Researcher: The target is a bacterial DUF4160 domain-containing protein, with this sequence: MPQVFKIGSYWVYFWANENEPLEPIHVHVAQGAPSANATKIWITRAGKCYLSNNNSQIPPRVLRNIMAIIEARSAEVVAKWTSFFGEAHYFC

The binder is a nanobody of 116 residues, starting from: QLQLVESGGGLVQAGGSLRLSCTASGSIAWMGWFRQGPGKEREFVAVILWFDGTTQYVDSVKGRFTISRDNAKNTLYLQMNSLKSEDTAVYYCAAGSLYDGPRKYWGKGTRVTVSS

Structure prediction before any mutation:
């Protein structure tokens, strides 16, 4: 499980075993151990966050801040994803 | 459309301090500092969210660098203390717009050189 960075007590990561076909570039956000119910965020071609779901119910103010920071640091997400999978395509 | 104008770079001895500033034209969601050292990729240094002042730093600068803002002047600052030779880089101001959503806007950069 590649970890990209941490924001406060929240880890930003993606699953190492993304299967065929490779999903559009995204991250999960979780406060503890990786979870099937972690919040999922697509990274757009423009480097913005597009919320897929907030299944872990991160409070709205905290989620807004996390998404803004991920947007500011989106190049790190793209670089780590591309290094790991060899390519990236975008949901939008 | 955001335009960013940086200032404050220069030559400083190790252990010294510098303060960078960046003035933005337009409506800002966040501003931040990135840097590119010799032969390296541009890397994240610090970010501040404009509406509530929440900050984040790369680990290597925590405790030494402080990002701050002046909302009235639309100005971003980076106070750099206890400078090390590895801090030598071109420092870039960056911003995300409230309205132009799709991309980061960049300044021209300001060079910081830390001599031993």

Where on the target does it sit?

Modeller: Mainly along a helical stretch, where the target's nonpolar Ala68, Ile69 and Ala72 lie among Arg64, Asn65, Glu71, Arg73 and Ser74. Target Lys6 and Lys48 are on nearby strands, and Ala46 is in a loop. Numbering runs sequentially along each chain, without an antibody scheme. Every structure here is computed, and every verdict on binding is a prediction from a modelled interface, not a measurement.

Researcher: Is F51D, in the binder's CDR2, tolerated without loss of predicted affinity?

Modeller: Yes, and predicted affinity even improves. Phe51 rests against target Arg64, whereas Asp51 forms a salt bridge with it. A carboxylate probably suits this positively charged edge better than an aromatic ring does. The mutant becomes the best design so far.

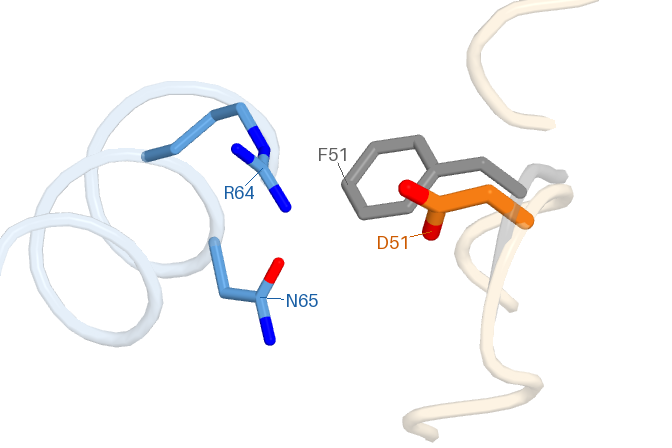
F51D beside target Arg64 and Asn65, with the old side chain in gray, the new one in orange and target residues in blue. Dashes in these pictures mark polar contacts in a single prediction; some don't hold up in repeat predictions, and the text doesn't count them.

Researcher: After adding G96V in CDR3, how well is the binder expected to bind?

Modeller: Probably better than before. Gly96 has no steady contact, and Val96 only grazes target Lys48 and Glu71. Elsewhere, binder Trp30 and Lys104 gain packing against target Glu71, and binder Val47 against Ala72, while binder Pro102 leaves Ala46. The benefit may be indirect, with valine restricting a flexible loop. The best design so far now carries F51D/G96V.

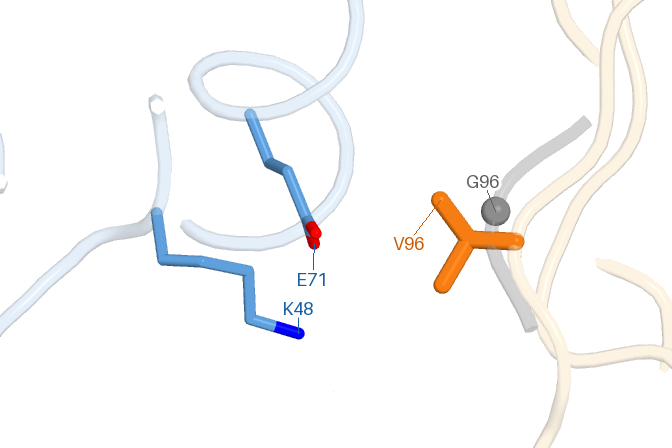
G96V with target Lys48 and Glu71.

Researcher: Does L49N, in CDR2, sacrifice predicted binding strength?

Modeller: Yes, a great deal of predicted strength is sacrificed. Leu49 lies against target Asn65, Ala68 and Ile69, while the mutant has no reliable placement. Asparagine is close to leucine in size, but its amide is presumably a poor match for this largely nonpolar patch. Leucine stays.

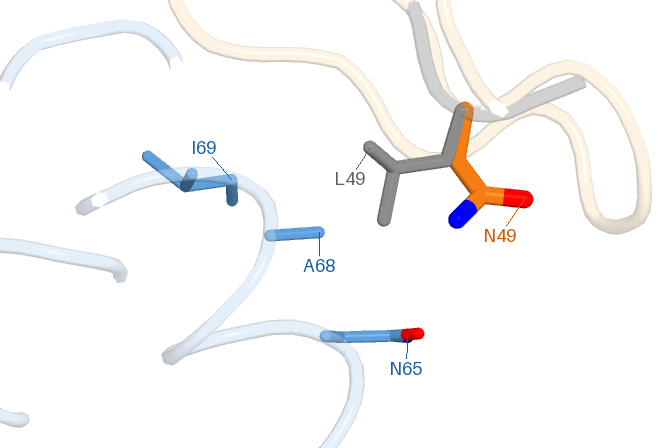
L49N laid onto the earlier design's pose, with target Asn65, Ala68 and Ile69.

Researcher: Is the V47I mutant expected to bind less or more avidly than the best design so far?

Modeller: Less avidly, by prediction. At the start of CDR2, Val47 touches target Ala72, whereas Ile47 meets Ile69. Binder Trp30 also loses its hydrogen bond and packing with target Glu71, and binder Leu49 loses Ala68. One extra methylene may be enough to unsettle the fit, so valine is kept.

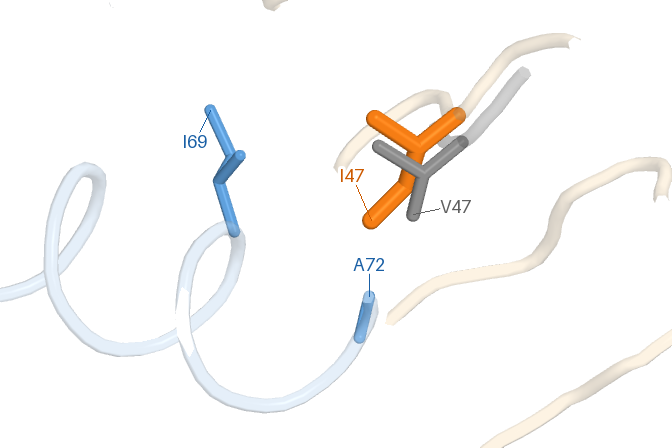
V47I with target Ile69 and Ala72.

Researcher: Does K104H, in CDR3, make the modelled binder stickier?

Modeller: No, it is predicted to be far less sticky. Lys104 lies against target Glu71 and hydrogen-bonds to its backbone and to Ser74. His104 merely brushes target Ala46, Gly47, Lys48 and Glu71. The shorter, mostly neutral histidine probably cannot stand in for lysine's long chain and charged tip. The mutation is dropped.

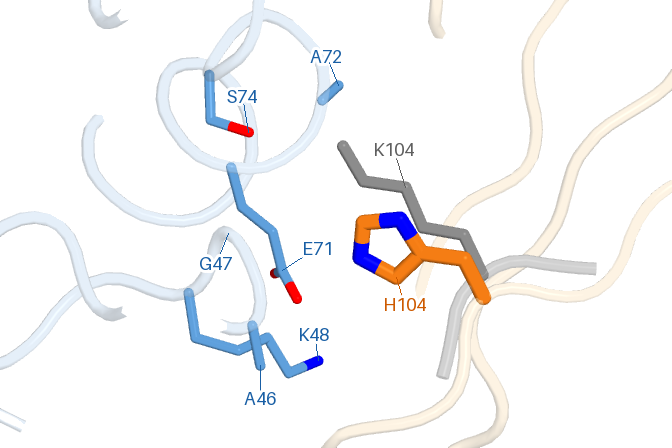
K104H with target Ala46, Gly47, Lys48, Glu71, Ala72 and Ser74.

Researcher: Say whether W30N, in CDR1, hurts or helps predicted binding.

Modeller: It hurts predicted binding badly. Trp30 covers target Glu71 and Ala72 and donates a hydrogen bond to Glu71. With asparagine, the binder's position becomes uncertain. An amide can donate a hydrogen bond too, but it lacks the indole's reach and broad surface, which likely matter here. Trp30 remains.

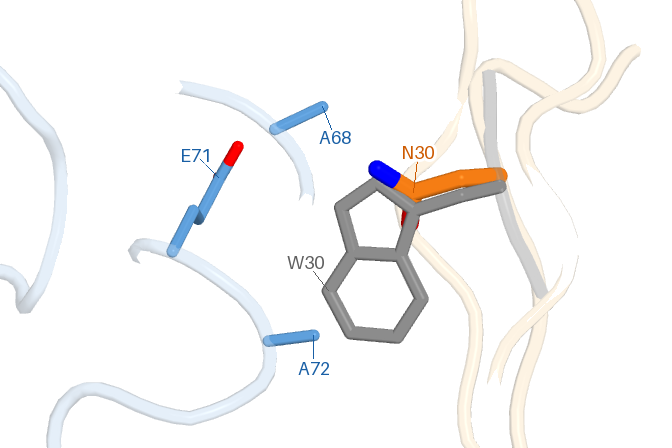
W30N laid onto the earlier design's pose, with target Ala68, Glu71 and Ala72.

Researcher: Is the neighbouring A29D tolerated without loss of computed affinity?

Modeller: Yes, with computed affinity about unchanged. Ala29 has no lasting contact with the target. Asp29 brings a negative charge near target Glu71, but any repulsion seems to cost little, perhaps because water screens it. The best design so far keeps alanine.

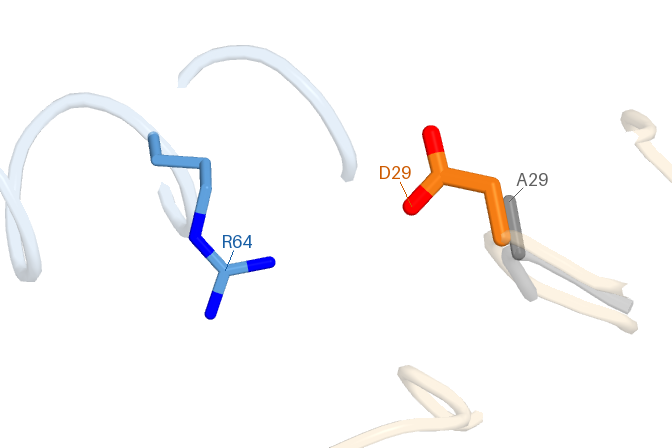
A29D with target Arg64.

Researcher: After G101L in CDR3, how well is the binder predicted to bind?

Modeller: Probably about as well as before. The backbone of Gly101 hydrogen-bonds to target Lys48, while Leu101 finds no steady partner. That bond appears dispensable in this design, and the leucine adds no evident packing. It is not carried forward.

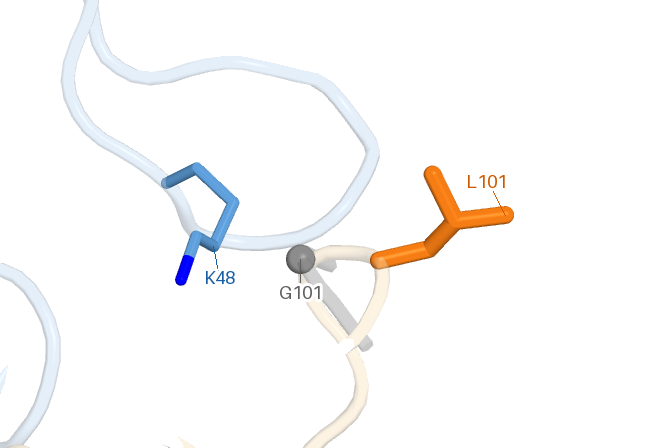
G101L with target Lys48.

Researcher: Does Q56Y, just past CDR2, sacrifice modelled binding strength?

Modeller: Yes, the predicted loss is large. Gln56 nestles against target Ile69 and Arg73, hydrogen-bonding to Arg73 and to the backbone of Lys6. The tyrosine mutant cannot be placed with confidence. Glutamine's amide both donates and accepts hydrogen bonds, in a geometry that a bulky phenol probably cannot copy. Glutamine stays.

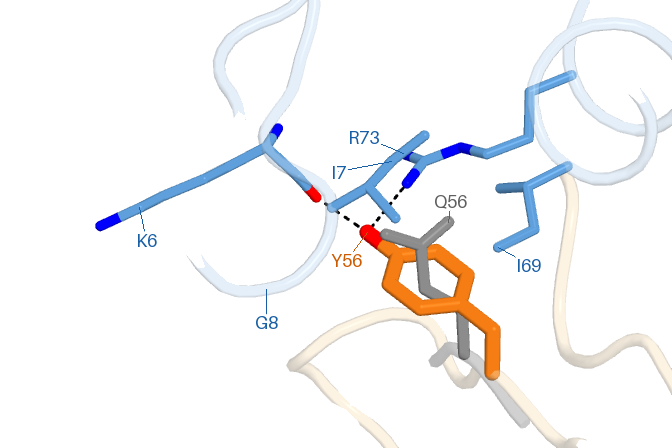
Q56Y with target Lys6, Ile7, Gly8, Ile69 and Arg73.

Researcher: D51F restores the starting residue. Is that mutant predicted to bind less or more avidly than the best design so far?

Modeller: Far less avidly, in the prediction. It removes the carboxylate that pairs with target Arg64, and no dependable binding arrangement emerges. This supports the idea that negative charge is valuable here, with Val96 present as well. Asp51 is retained.

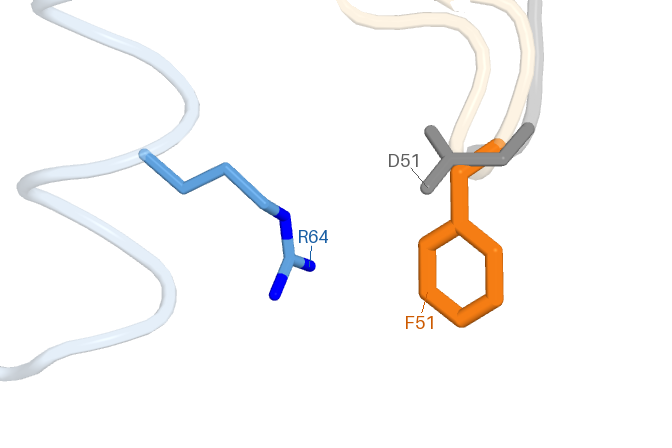
D51F with target Arg64.

Researcher: Is W30Y expected to make the binder stickier?

Modeller: No, it is expected to be less sticky. Tyr30 keeps the hydrogen bond to target Glu71 and the contact with Ala72, but packs against Ala68 in place of Glu71. Meanwhile, binder Lys104 loses its hold on target Glu71 and Ser74. The smaller aromatic ring seems only a partial substitute, so tryptophan is kept.

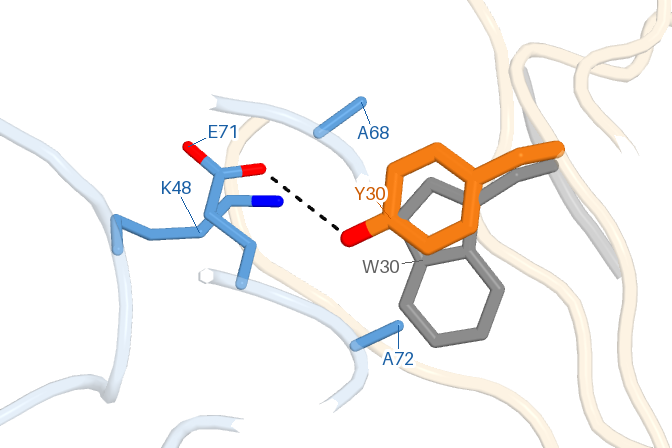
W30Y with target Lys48, Ala68, Glu71 and Ala72.

Researcher: Say whether K104S hurts or helps computed binding.

Modeller: It hurts computed binding greatly. Ser104 hydrogen-bonds to target Lys48, giving up lysine's contacts with Glu71 and Ser74. The binder's backbone bond to Lys48 moves from Gly101 to Pro102, and its Trp30 no longer presses against Glu71. Serine is probably too short to reach lysine's partners, and its new bond does not appear to compensate. Lysine stays.

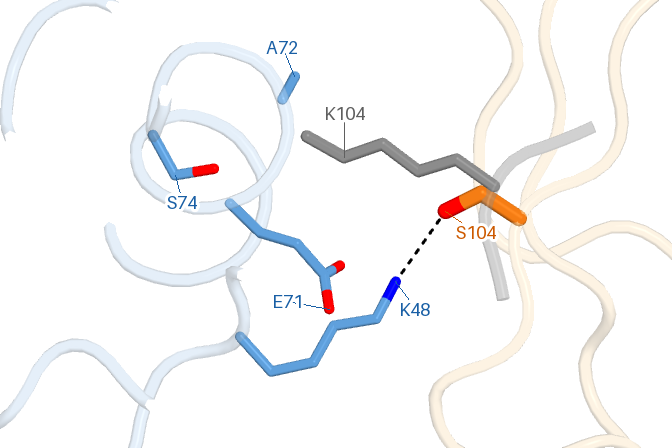
K104S with target Lys48, Glu71, Ala72 and Ser74.

Researcher: Is Q56W tolerated without loss of predicted affinity?

Modeller: No, much of the predicted affinity is lost. Glutamine's contacts with target Lys6, Ile69 and Arg73 give way to a complex too uncertain to interpret. Tryptophan is larger and has no side-chain oxygen to accept a bond from arginine, and either difference could contribute. It is set aside.

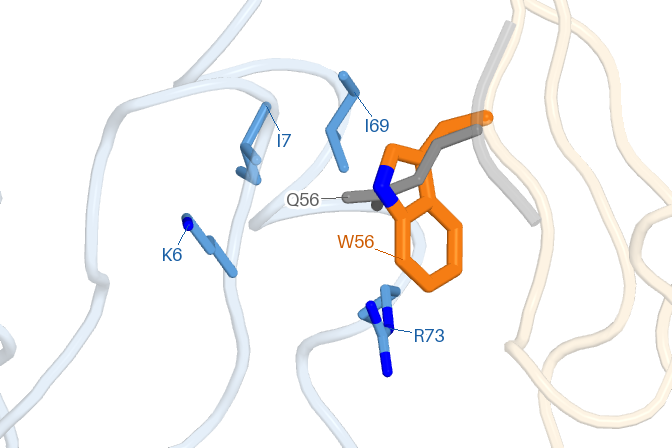
Q56W with target Lys6, Ile7, Ile69 and Arg73.

Researcher: After P102V in CDR3, how well is the binder expected to bind?

Modeller: Probably better than before. In the best design so far, Pro102 leans on target Lys48, whereas Val102 only skims Ala46 and Lys48. These contacts do not explain the gain, though removing proline's ring may let the loop settle differently. F51D/G96V/P102V becomes the best design so far.

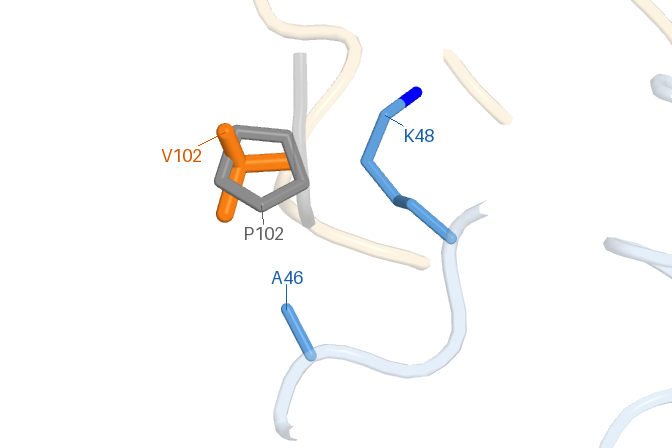
P102V with target Ala46 and Lys48.

Researcher: On that design, does W30V sacrifice predicted binding strength?

Modeller: Yes, predicted strength falls steeply. Trp30 still spans target Glu71 and Ala72, and the valine mutant finds no convincing way to sit on the target. Nonpolar character alone seems insufficient without a broad ring. The mutation is discarded.

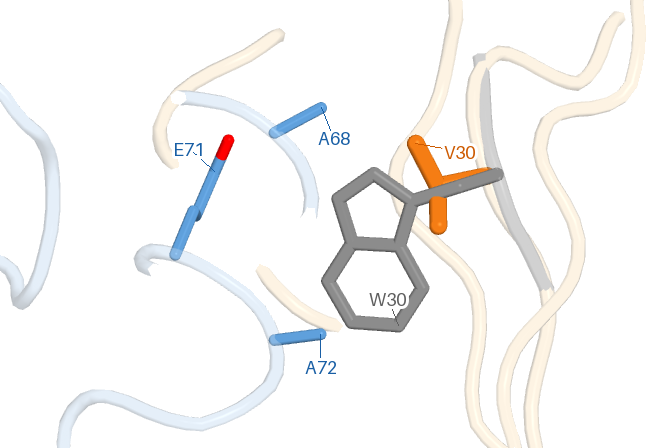
W30V laid onto the earlier design's pose, with target Ala68, Glu71 and Ala72.

Researcher: With Val102 now beside it, is G101L expected to make binding less or more avid?

Modeller: Less avid, according to the prediction. Both Gly101 and Leu101 make the backbone hydrogen bond to target Lys48, so that contact cannot account for the decline. Since the same mutation is about neutral beside Pro102, the loop may rely more on glycine's flexibility beside valine. Gly101 stays.

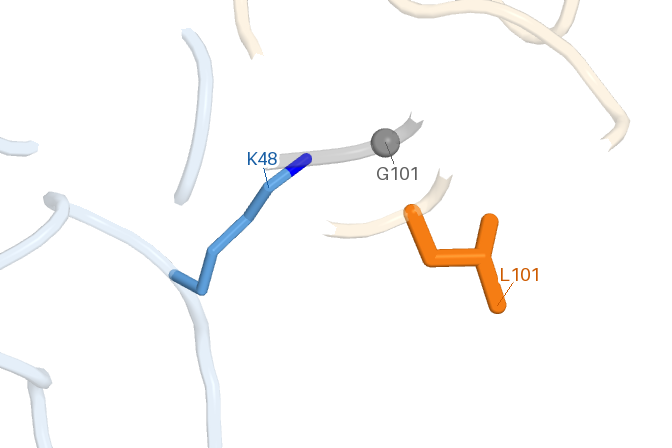
G101L with target Lys48.

Researcher: Does K104D make the modelled binder stickier?

Modeller: No, it is computed to be far less sticky. Lys104 now only lightly touches target Glu71, Ala72 and Ser74, yet replacing it with aspartate leaves no trustworthy pose. Repulsion from Glu71 may contribute, but histidine and serine also fare poorly, which points to a need for lysine's positive charge or length. Lysine is retained.

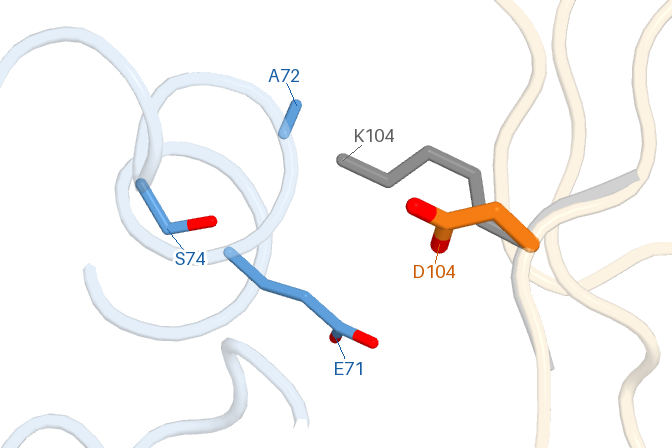
K104D laid onto the earlier design's pose, with target Glu71, Ala72 and Ser74.

Researcher: Say whether L49S hurts or helps predicted binding.

Modeller: It hurts predicted binding severely. Without leucine against target Asn65, Ala68 and Ile69, the binder has no well-defined position. Serine is small and, like asparagine, polar, so both mutants suggest that this patch needs nonpolar cover. Leu49 remains.

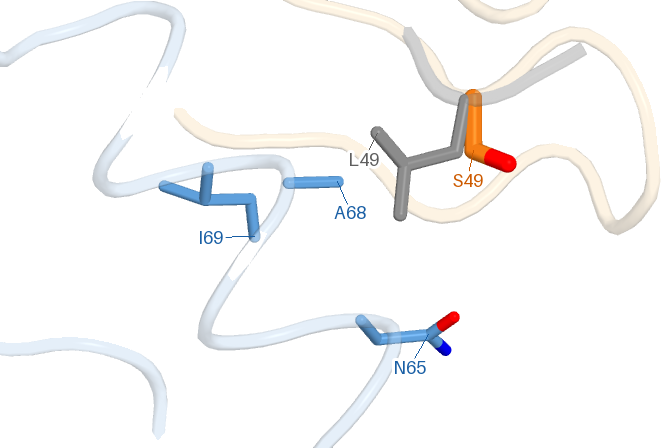
L49S laid onto the earlier design's pose, with target Asn65, Ala68 and Ile69.

Researcher: Is Q56W tolerated without loss of predicted affinity in the design carrying Val102?

Modeller: No, predicted affinity again drops sharply. Gln56 makes the same hydrogen bonds to target Lys6 and Arg73 while lying against Ile69 and Arg73, and the mutant's placement is again unreliable. The change in CDR3 apparently does nothing to accommodate a large ring here. Glutamine is kept.

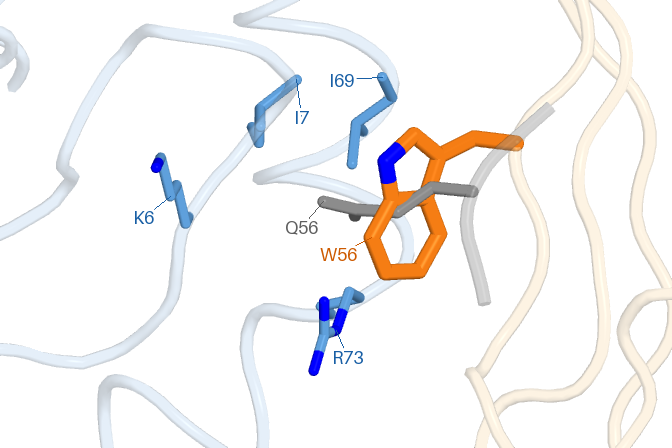
Q56W with target Lys6, Ile7, Ile69 and Arg73.

Researcher: Which design ranks highest overall?

Modeller: The F51D/G96V/P102V mutant, which is predicted to bind far better than the start and has a confidently modelled interface. Its sequence is: QLQLVESGGGLVQAGGSLRLSCTASGSIAWMGWFRQGPGKEREFVAVILWDDGTTQYVDSVKGRFTISRDNAKNTLYLQMNSLKSEDTAVYYCAAVSLYDGVRKYWGKGTRVTVSS

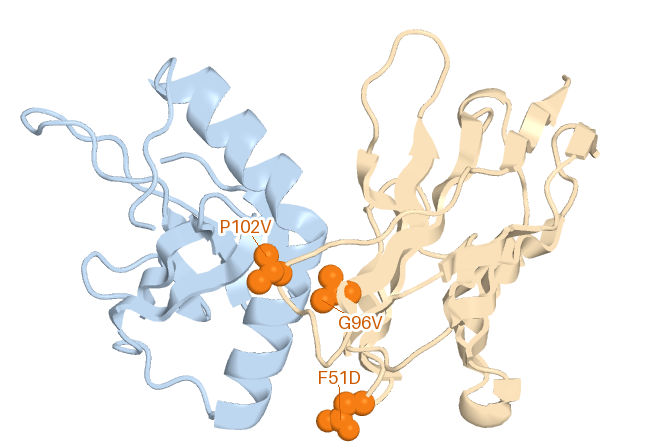
The whole final complex, with the target in pale blue, the binder in pale orange and the F51D/G96V/P102V side chains as orange spheres.

Researcher: What does this target want from a binder?

Modeller: The predictions favor nonpolar cover for its helical face, with polar partners around it. Binder Trp30 lies over target Glu71 and Ala72, Val47 over Ala72, and Leu49 over Asn65, Ala68 and Ile69. These positions seem to need a broad aromatic ring, a small branched side chain and a larger aliphatic one, respectively. Binder Gln56 supplies a slim amide for target Arg73 and the Lys6 backbone. Binder Phe44 also meets Arg73, though no mutant tests it.

They also favor matched charges. Binder Asp51 pairs with target Arg64 in earlier designs and with Arg61 in the final one, where the binder's untested Asp52 also pairs with Arg61 and hydrogen-bonds to Asn65. In CDR3, the preference is for Lys104 near target Glu71, Gly101 offering its backbone to target Lys48, and valines at 96 and 102, which probably act through loop shape.

On these predictions, the things to avoid in the binder are smaller side chains at 30, extra bulk at 47, polar residues at 49, phenylalanine at 51, aromatic rings at 56, leucine at 101 beside Val102, and shorter neutral or acidic replacements for Lys104.